# Fitting a nanobody to the loops of an acylphosphatase

How do you grip a surface made mostly of loops? This site on an acylphosphatase from Conifers II mixes nonpolar side chains with exposed backbone, beside a helix bearing positive charges. A binder has to cover the oily parts without stranding the polar ones. Every structure and outcome here is a computed prediction, not a measurement.

Target sequence: MTGPFAHNSVCKISLSSNFLSTLKMSSGSSSTSAKTVNVRVKGVVQGVFYRKWTAENAQQLGLKGWVRNRRDGTVEAVISGDPKSVDDMLQRCKRGPPAAVVTGVDINPTQEAVGQTFDLKPTQ

Starting nanobody: QVQLQESGGGLVQAGGSLRLSCAASGSTGTFNAMGWYRQAPGKQREFVAISNGGRTYYAGSVKGRFTISRDNAKNTVYLQMNSLEPEDTAVYYCNVADDSGQYWGQGTQVTVSA

Structure prediction before any mutation:
Amino acid sequence: MTGPFAHNSVCKISLSSNFLSTLKMSSGSSSTSAKTVNVRVKGVVQGVFYRKWTAENAQQLGLKGWVRNRRDGTVEAVISGDPKSVDDMLQRCKRGPPAAVVTGVDINPTQEAVGQTFDLKPTQ
Amino acid sequence: QVQLQESGGGLVQAGGSLRLSCAASGSTGTFNAMGWYRQAPGKQREFVAISNGGRTYYAGSVKGRFTISRDNAKNTVYLQMNSLEPEDTAVYYCNVADDSGQYWGQGTQVTVSA
Repeated sequence: MTGPFAHNSVCKISLSSNFLSTLKMSSGSSSTSAKTVNVRVKGVVQGVFYRKWTAENAQQLGLKGWVRNRRDGTVEAVISGDPKSVDDMLQRCKRGPPAAVVTGVDINPTQEAVGQTFDLKPTQ
Repeated sequence: QVQLQESGGGLVQAGGSLRLSCAASGSTGTFNAMGWYRQAPGKQREFVAISNGGRTYYAGSVKGRFTISRDNAKNTVYLQMNSLEPEDTAVYYCNVADDSGQYWGQGTQVTVSA
């Protein structure tokens, strides 16, 4: 990646994790706070790096799920995690990577189970 | 190792014209999308124009004054900028993309004097 924005995503935030938090580490609360949504992105959104861009951004935000191109020309994703992080990702999806022209984003809550990663899926 | 080389920037009086070029090398094919962005001092980068899938799109502030075109045989995108205004002063960046990657140029300065 060249250009003045190229290394922003990784160099800036070293994770000097707050040490733990241990105290809160197993607060014992159930995991009722996760938010999971299905997203359908419309526009000129295929062939413009959208899937890989989505996965990169989701990983930066700690989100799980997947993204795929759909044969109708849209991009579909399932995005799951902390509600504020999900909302941030949804705002990013309305813009997409630089070359995308997003004309609509349909968002629906879902109960779909997701794994431990954010995956790129084949076109369907 | 895709490399982008931008050219055509410079200093011009208000009302004048410039033509930017951005040539991509090191790729084995053409890109779906080629376009231009700009960043004025102290501001966030903003979209200017893009050619994608044979269609063109423009920011409202430049529509009618700027024209994007491309030459796929040369892997090159152009931005013809007419009726330039001082508010067009910025570093202009080329961006190209396909399904597998995206790439930015290092930028070319455009300065429009009153």

Numbering is sequential along each chain, rather than by an antibody scheme. Each design makes replacements in the template, the best nanobody so far.

## 1. G101→R

The binder's G101, in CDR3, only grazes target F49. How does G101→R alter recognition?

Result: Predicted recognition improves, and this design becomes the template. Arginine also just grazes F49, but binder D99 gains a hydrogen bond to target N69. The benefit may be indirect, perhaps from steadying a loop that glycine left flexible.

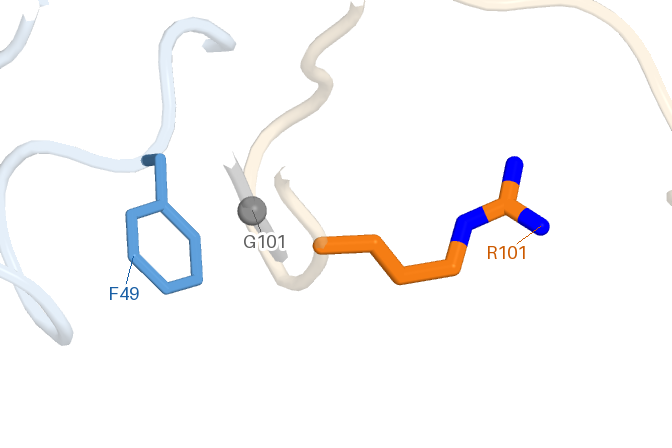
G101→R near target F49, with the old side chain gray, the new one orange and target residues blue. Dashes in these pictures mark polar contacts in a single prediction; the text counts only contacts that most of the models share.

## 2. G53→N

G53, in CDR2, makes no lasting contact with the target. Should you prioritize G53→N?

Result: There is no particular reason to; predicted binding is about the same, and the template stands. Asparagine finds no steady partner either.

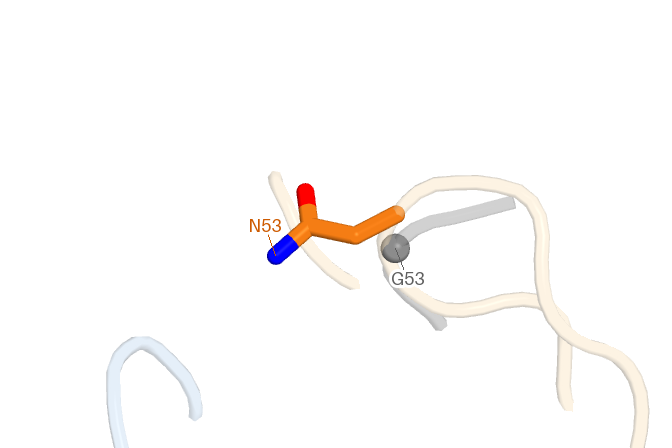
G53→N, with no target residue near enough to draw.

## 3. I50→L

I50, in CDR2, rests against target A99. Is I50→L an upgrade?

Result: It is more of a sidegrade in the prediction, so I50 stays. Leucine keeps the contact, probably because it offers the same nonpolar bulk.

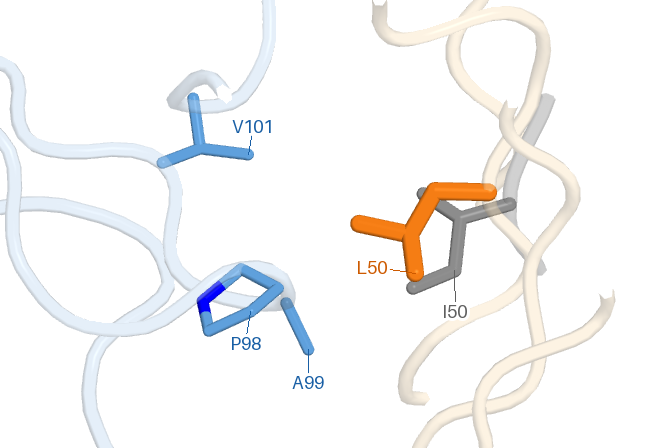
I50→L beside target P98, A99 and V101.

## 4. D98→N + D99→E + S100→A

In CDR3, D98 pairs backbone to backbone with target F49. D99 forms a salt bridge with target R51 and a hydrogen bond to N69, while S100 has a backbone hydrogen bond with target K52. How does replacing all three alter recognition?

Result: Predicted recognition is essentially unchanged, and the template stands. N98 keeps the backbone pairing. The longer E99 keeps aspartate's partners and also reaches target G47, bonding to its backbone. However, A100 only brushes F49 and K52, and binder N32 loses its hydrogen bond to G47. Gains and losses may cancel.

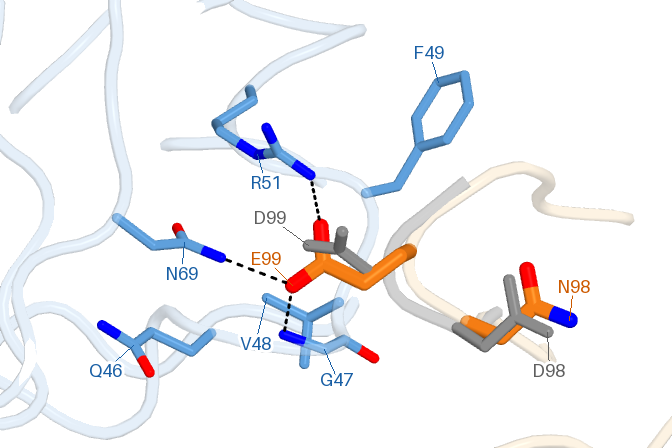
D99→E and D98→N among target G47, F49, R51 and N69.

## 5. D98→I

Binder D98 holds target F49 through its backbone. Should you prioritize D98→I?

Result: No, deprioritize it; predicted binding falls sharply. No reliable bound arrangement emerges. Even a backbone contact can depend on the side chain: aspartate and asparagine may permit a loop shape that branched, nonpolar isoleucine resists.

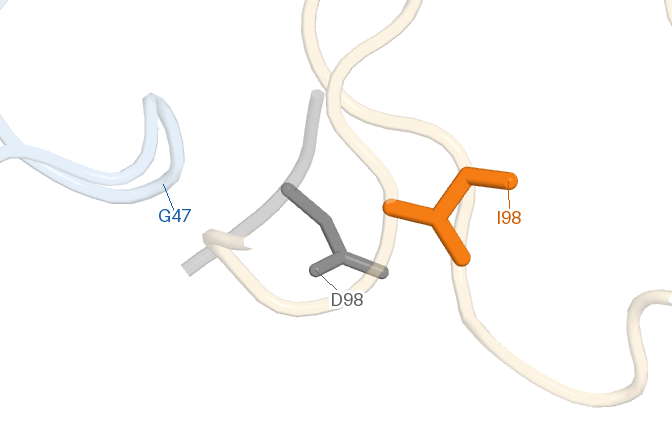
D98→I near target G47, with the variant laid onto the earlier design's pose.

## 6. N32→S + S100→Y + Q102→A

N32, in CDR1, touches target G47 and bonds to its backbone. In CDR3, S100 bonds to target K52 and Q102 lies against target F49. Is this trio of replacements an upgrade?

Result: No, it is a predicted downgrade and is dropped. S32 and A102 keep their contacts, but Y100 loses the K52 bond and only skims the target. The binder moves, and its N52 and D99 gain bonds to the backbone of target Q46 and G47, respectively. No single replacement can be blamed.

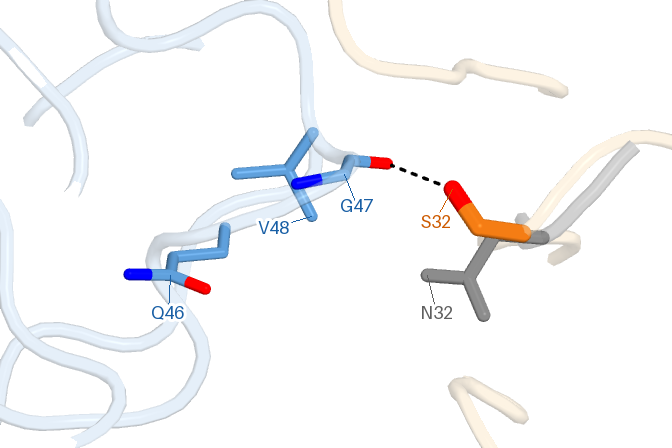
N32→S beside target Q46, G47 and V48.

## 7. A97→P

The binder's A97, in CDR3, sits against target V48. How does A97→P alter recognition?

Result: Predicted recognition worsens greatly, so alanine stays. The complex cannot be modelled with confidence. Proline's ring may distort the backbone just ahead of binder D98, which pairs with target F49.

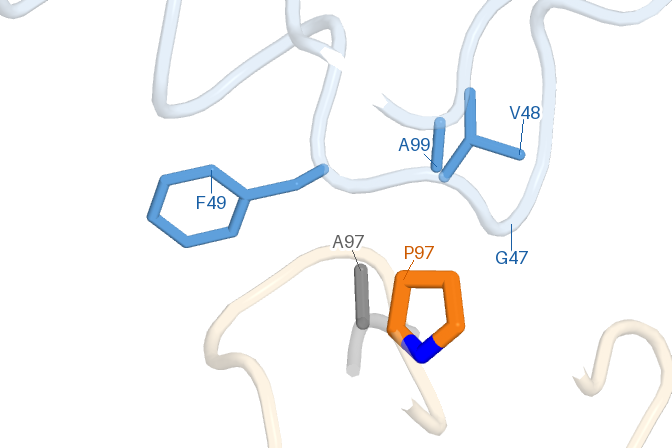
A97→P near target G47, V48, F49 and A99.

## 8. N32→K

Binder N32 lies against target G47 and hydrogen-bonds to its backbone. Should you prioritize N32→K?

Result: No, pass it over; predicted binding falls. Lysine still touches G47, but the bond disappears and the binder repositions. A long, charged chain probably suits this close backbone contact poorly.

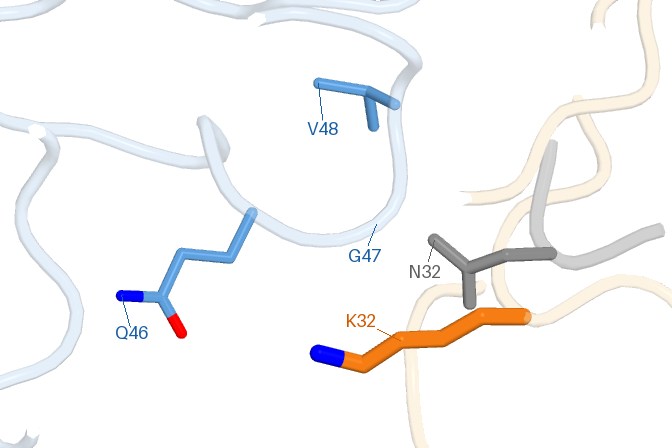
N32→K beside target Q46, G47 and V48.

## 9. A97→G

The methyl group of binder A97 meets target V48. Is A97→G an upgrade?

Result: No, it is a large predicted downgrade and is discarded. Glycine loses V48 and merely brushes target G47. The binder settles differently, picking up contacts with target Q46, A99 and V101 while its N32 loses the G47 bond. Alanine seems to supply both a small nonpolar contact and a suitable backbone shape.

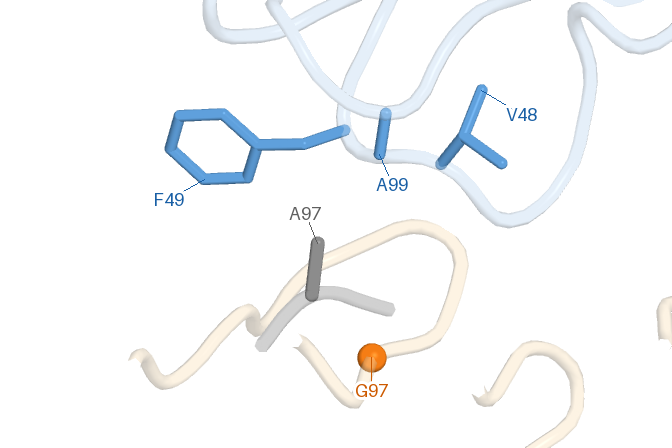
A97→G near target V48, F49 and A99.

## 10. G53→N + D99→E + S100→D

Binder G53 has no steady partner, D99 engages target R51 and N69, and S100 bonds to target K52. How do these replacements together alter recognition?

Result: Predicted recognition improves, and all three enter the template. The binder adjusts its position. E99 keeps R51 and N69 and adds target G47, with a bond to its backbone. D100 forms a salt bridge with R51, keeps the K52 bond and leans on that lysine. Acids plausibly complement this positive helix. N53 still has no steady partner and was neutral alone, but neither acid is tested by itself here.

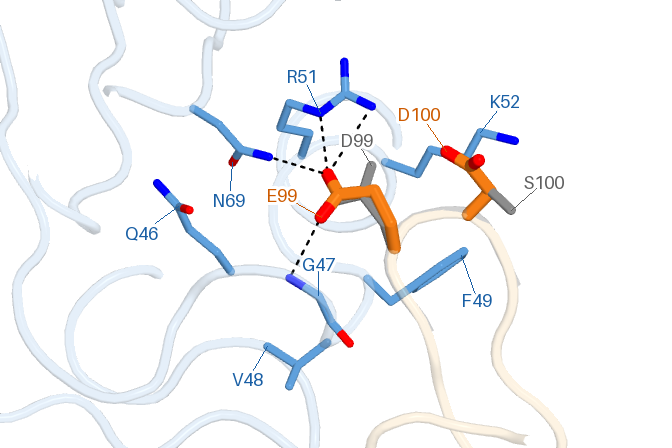
D99→E and S100→D among target G47, R51, K52 and N69.

## 11. E99→P

Binder E99 links target G47, R51 and N69. Should you prioritize E99→P?

Result: No, keep glutamate; predicted binding drops steeply. The binder shifts, and proline retains only a touch on G47. Losing the salt bridge and hydrogen bonds is the likely cost, perhaps compounded by a kinked loop.

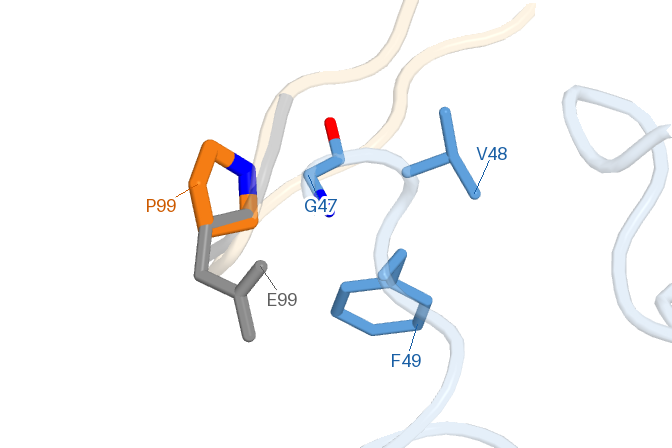
E99→P near target G47, V48 and F49, with the old binder laid onto the new pose.

## 12. R101→Y

Binder R101 makes only glancing contact with target F49. Is R101→Y an upgrade?

Result: The prediction makes it a sidegrade, and R101 stays. Tyrosine touches F49 just as lightly. This suggests that arginine's earlier advantage came from displacing glycine more than from its charge.

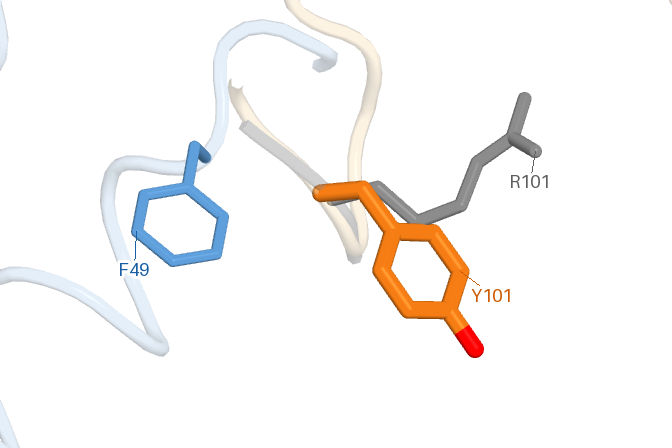
R101→Y near target F49.

## 13. N95→L

N95, at the base of CDR3, rests against target P98. How does N95→L alter recognition?

Result: Predicted recognition improves, and L95 joins the template. Leucine covers target A99 as well as P98. Both side chains are nonpolar, so a hydrocarbon probably suits them better than an amide.

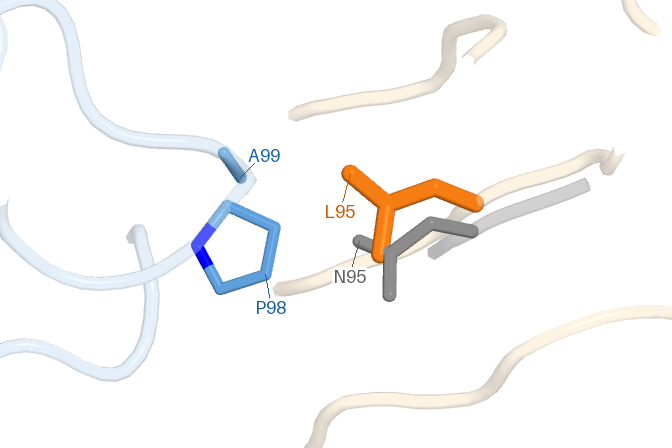
N95→L against target P98 and A99.

## 14. L95→S

Binder L95 spans target P98 and A99. Should you prioritize L95→S?

Result: No, keep leucine; predicted binding falls a long way. Serine holds neither contact. It appears too short to reach this patch, which even asparagine partly covered.

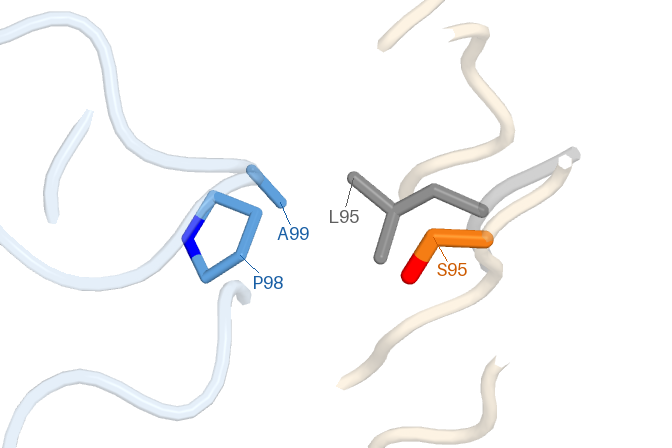
L95→S near target P98 and A99.

## 15. L95→W + E99→I + R101→Y

Binder L95 covers target P98 and A99, E99 engages target G47, R51 and N69, and R101 skims target F49. Is this set of replacements an upgrade?

Result: No, it is a severe predicted downgrade and is set aside. No dependable placement is found. Y101 was tolerated alone, so suspicion falls on tryptophan's bulk, the loss of glutamate's polar contacts, or both.

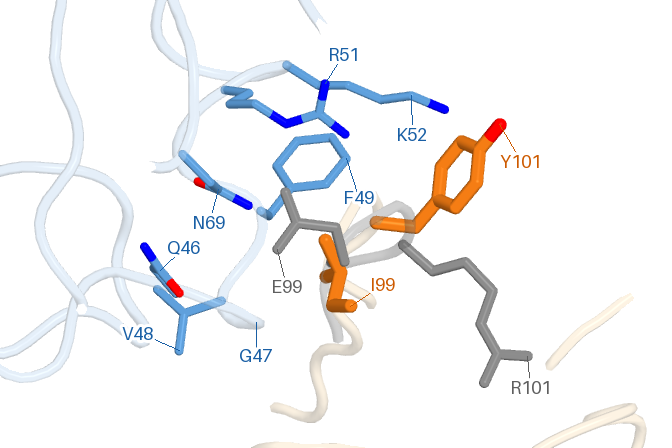
E99→I and R101→Y near target G47, F49, R51 and N69, with the variant laid onto the earlier design's pose.

## 16. D100→N

Binder D100 forms a salt bridge with target R51 and lies against K52. How does D100→N alter recognition?

Result: Predicted recognition hardly changes, so D100 stays. Asparagine gives up the salt bridge but still rests on K52 and has a backbone hydrogen bond with it. The charge here seems dispensable, perhaps because binder E99 already pairs with R51.

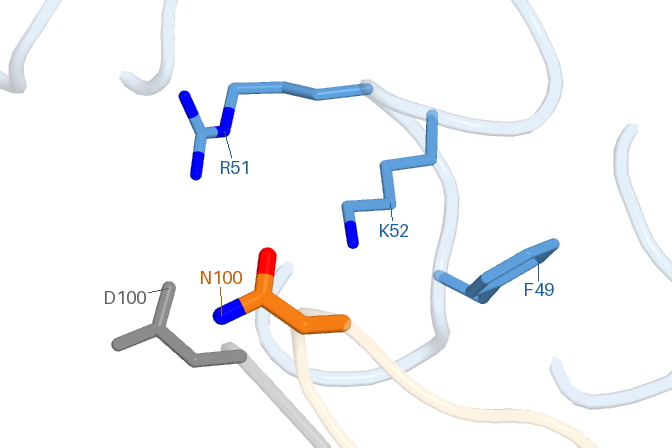
D100→N beside target F49, R51 and K52.

## 17. I50→F

Binder I50 contacts target A99. Should you prioritize I50→F?

Result: No, leave it out; predicted binding falls heavily. Phenylalanine meets target V44 and V48 instead, and the binder is displaced. Its N32 loses target G47, and its framework Y37 trades a bond to the backbone of target P98 for one to A99. The ring is probably too large for a space that accepts isoleucine or leucine.

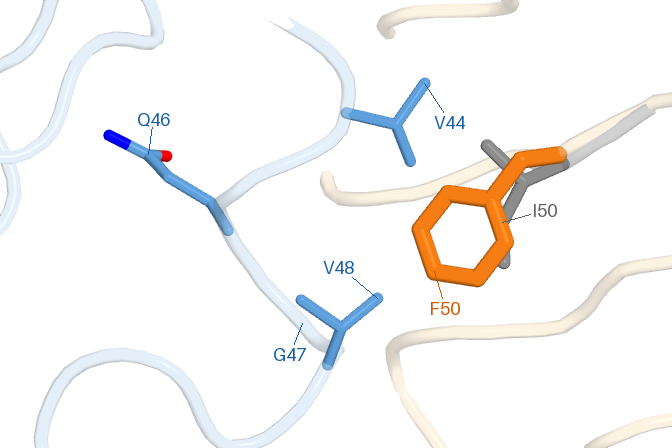
I50→F near target V44, Q46, G47 and V48, with the old binder laid onto the new pose.

## 18. N32→Q

The amide of binder N32 bonds to the backbone of target G47. Is N32→Q an upgrade?

Result: It is a predicted sidegrade, and N32 stays. Glutamine still touches G47 but bonds to the backbone of target Q46, apparently a fair exchange.

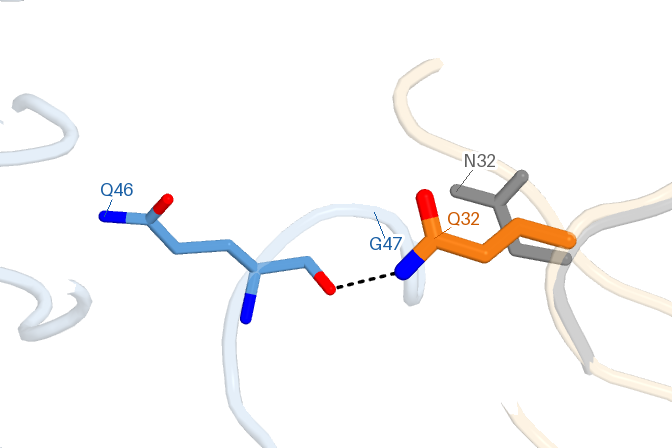
N32→Q beside target Q46 and G47.

## What this target asks of a binder

The best design, from step 13, carries G53→N + N95→L + D99→E + S100→D + G101→R. It is predicted to bind far better than the starting nanobody, with a confidently modelled interface.

Final sequence: QVQLQESGGGLVQAGGSLRLSCAASGSTGTFNAMGWYRQAPGKQREFVAISNNGRTYYAGSVKGRFTISRDNAKNTVYLQMNSLEPEDTAVYYCLVADEDRQYWGQGTQVTVSA

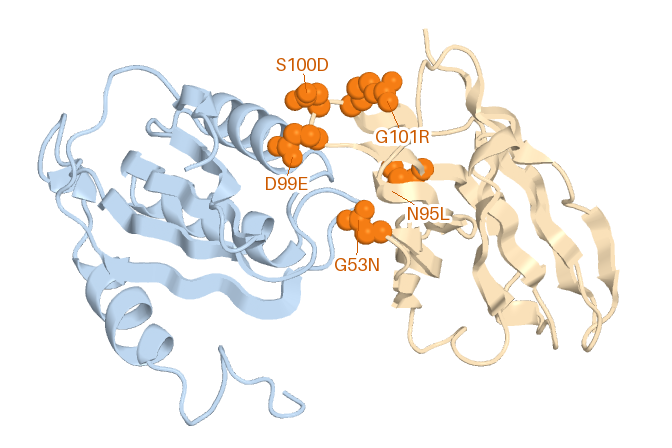
The final complex, with the target pale blue, the binder pale orange and side chains that differ from the start as orange spheres.

The predictions favor medium-sized aliphatic side chains against target P98 and A99: leucine at binder position 95, and isoleucine or leucine at 50. Target V48 is best met by alanine at 97. Around these, binder Y37, Q102 and W104 contact target P98, while binder N52 and Y57 meet target V44, though their individual worth is untested.

On the polar side, the predictions favor aspartate, or possibly asparagine, at binder position 98 for backbone pairing with target F49. They favor an acid at 99 for target R51 and N69, with glutamate also reaching G47. Asparagine or glutamine at 32 suits the backbone of target Q46 and G47. Position 100 accepts aspartate or asparagine, 101 does better with arginine or tyrosine than with glycine, and 53 seems to matter little.

In the binder, the predictions argue against proline at 97 or 99, glycine at 97, isoleucine at 98, serine at 95, phenylalanine at 50 and lysine at 32.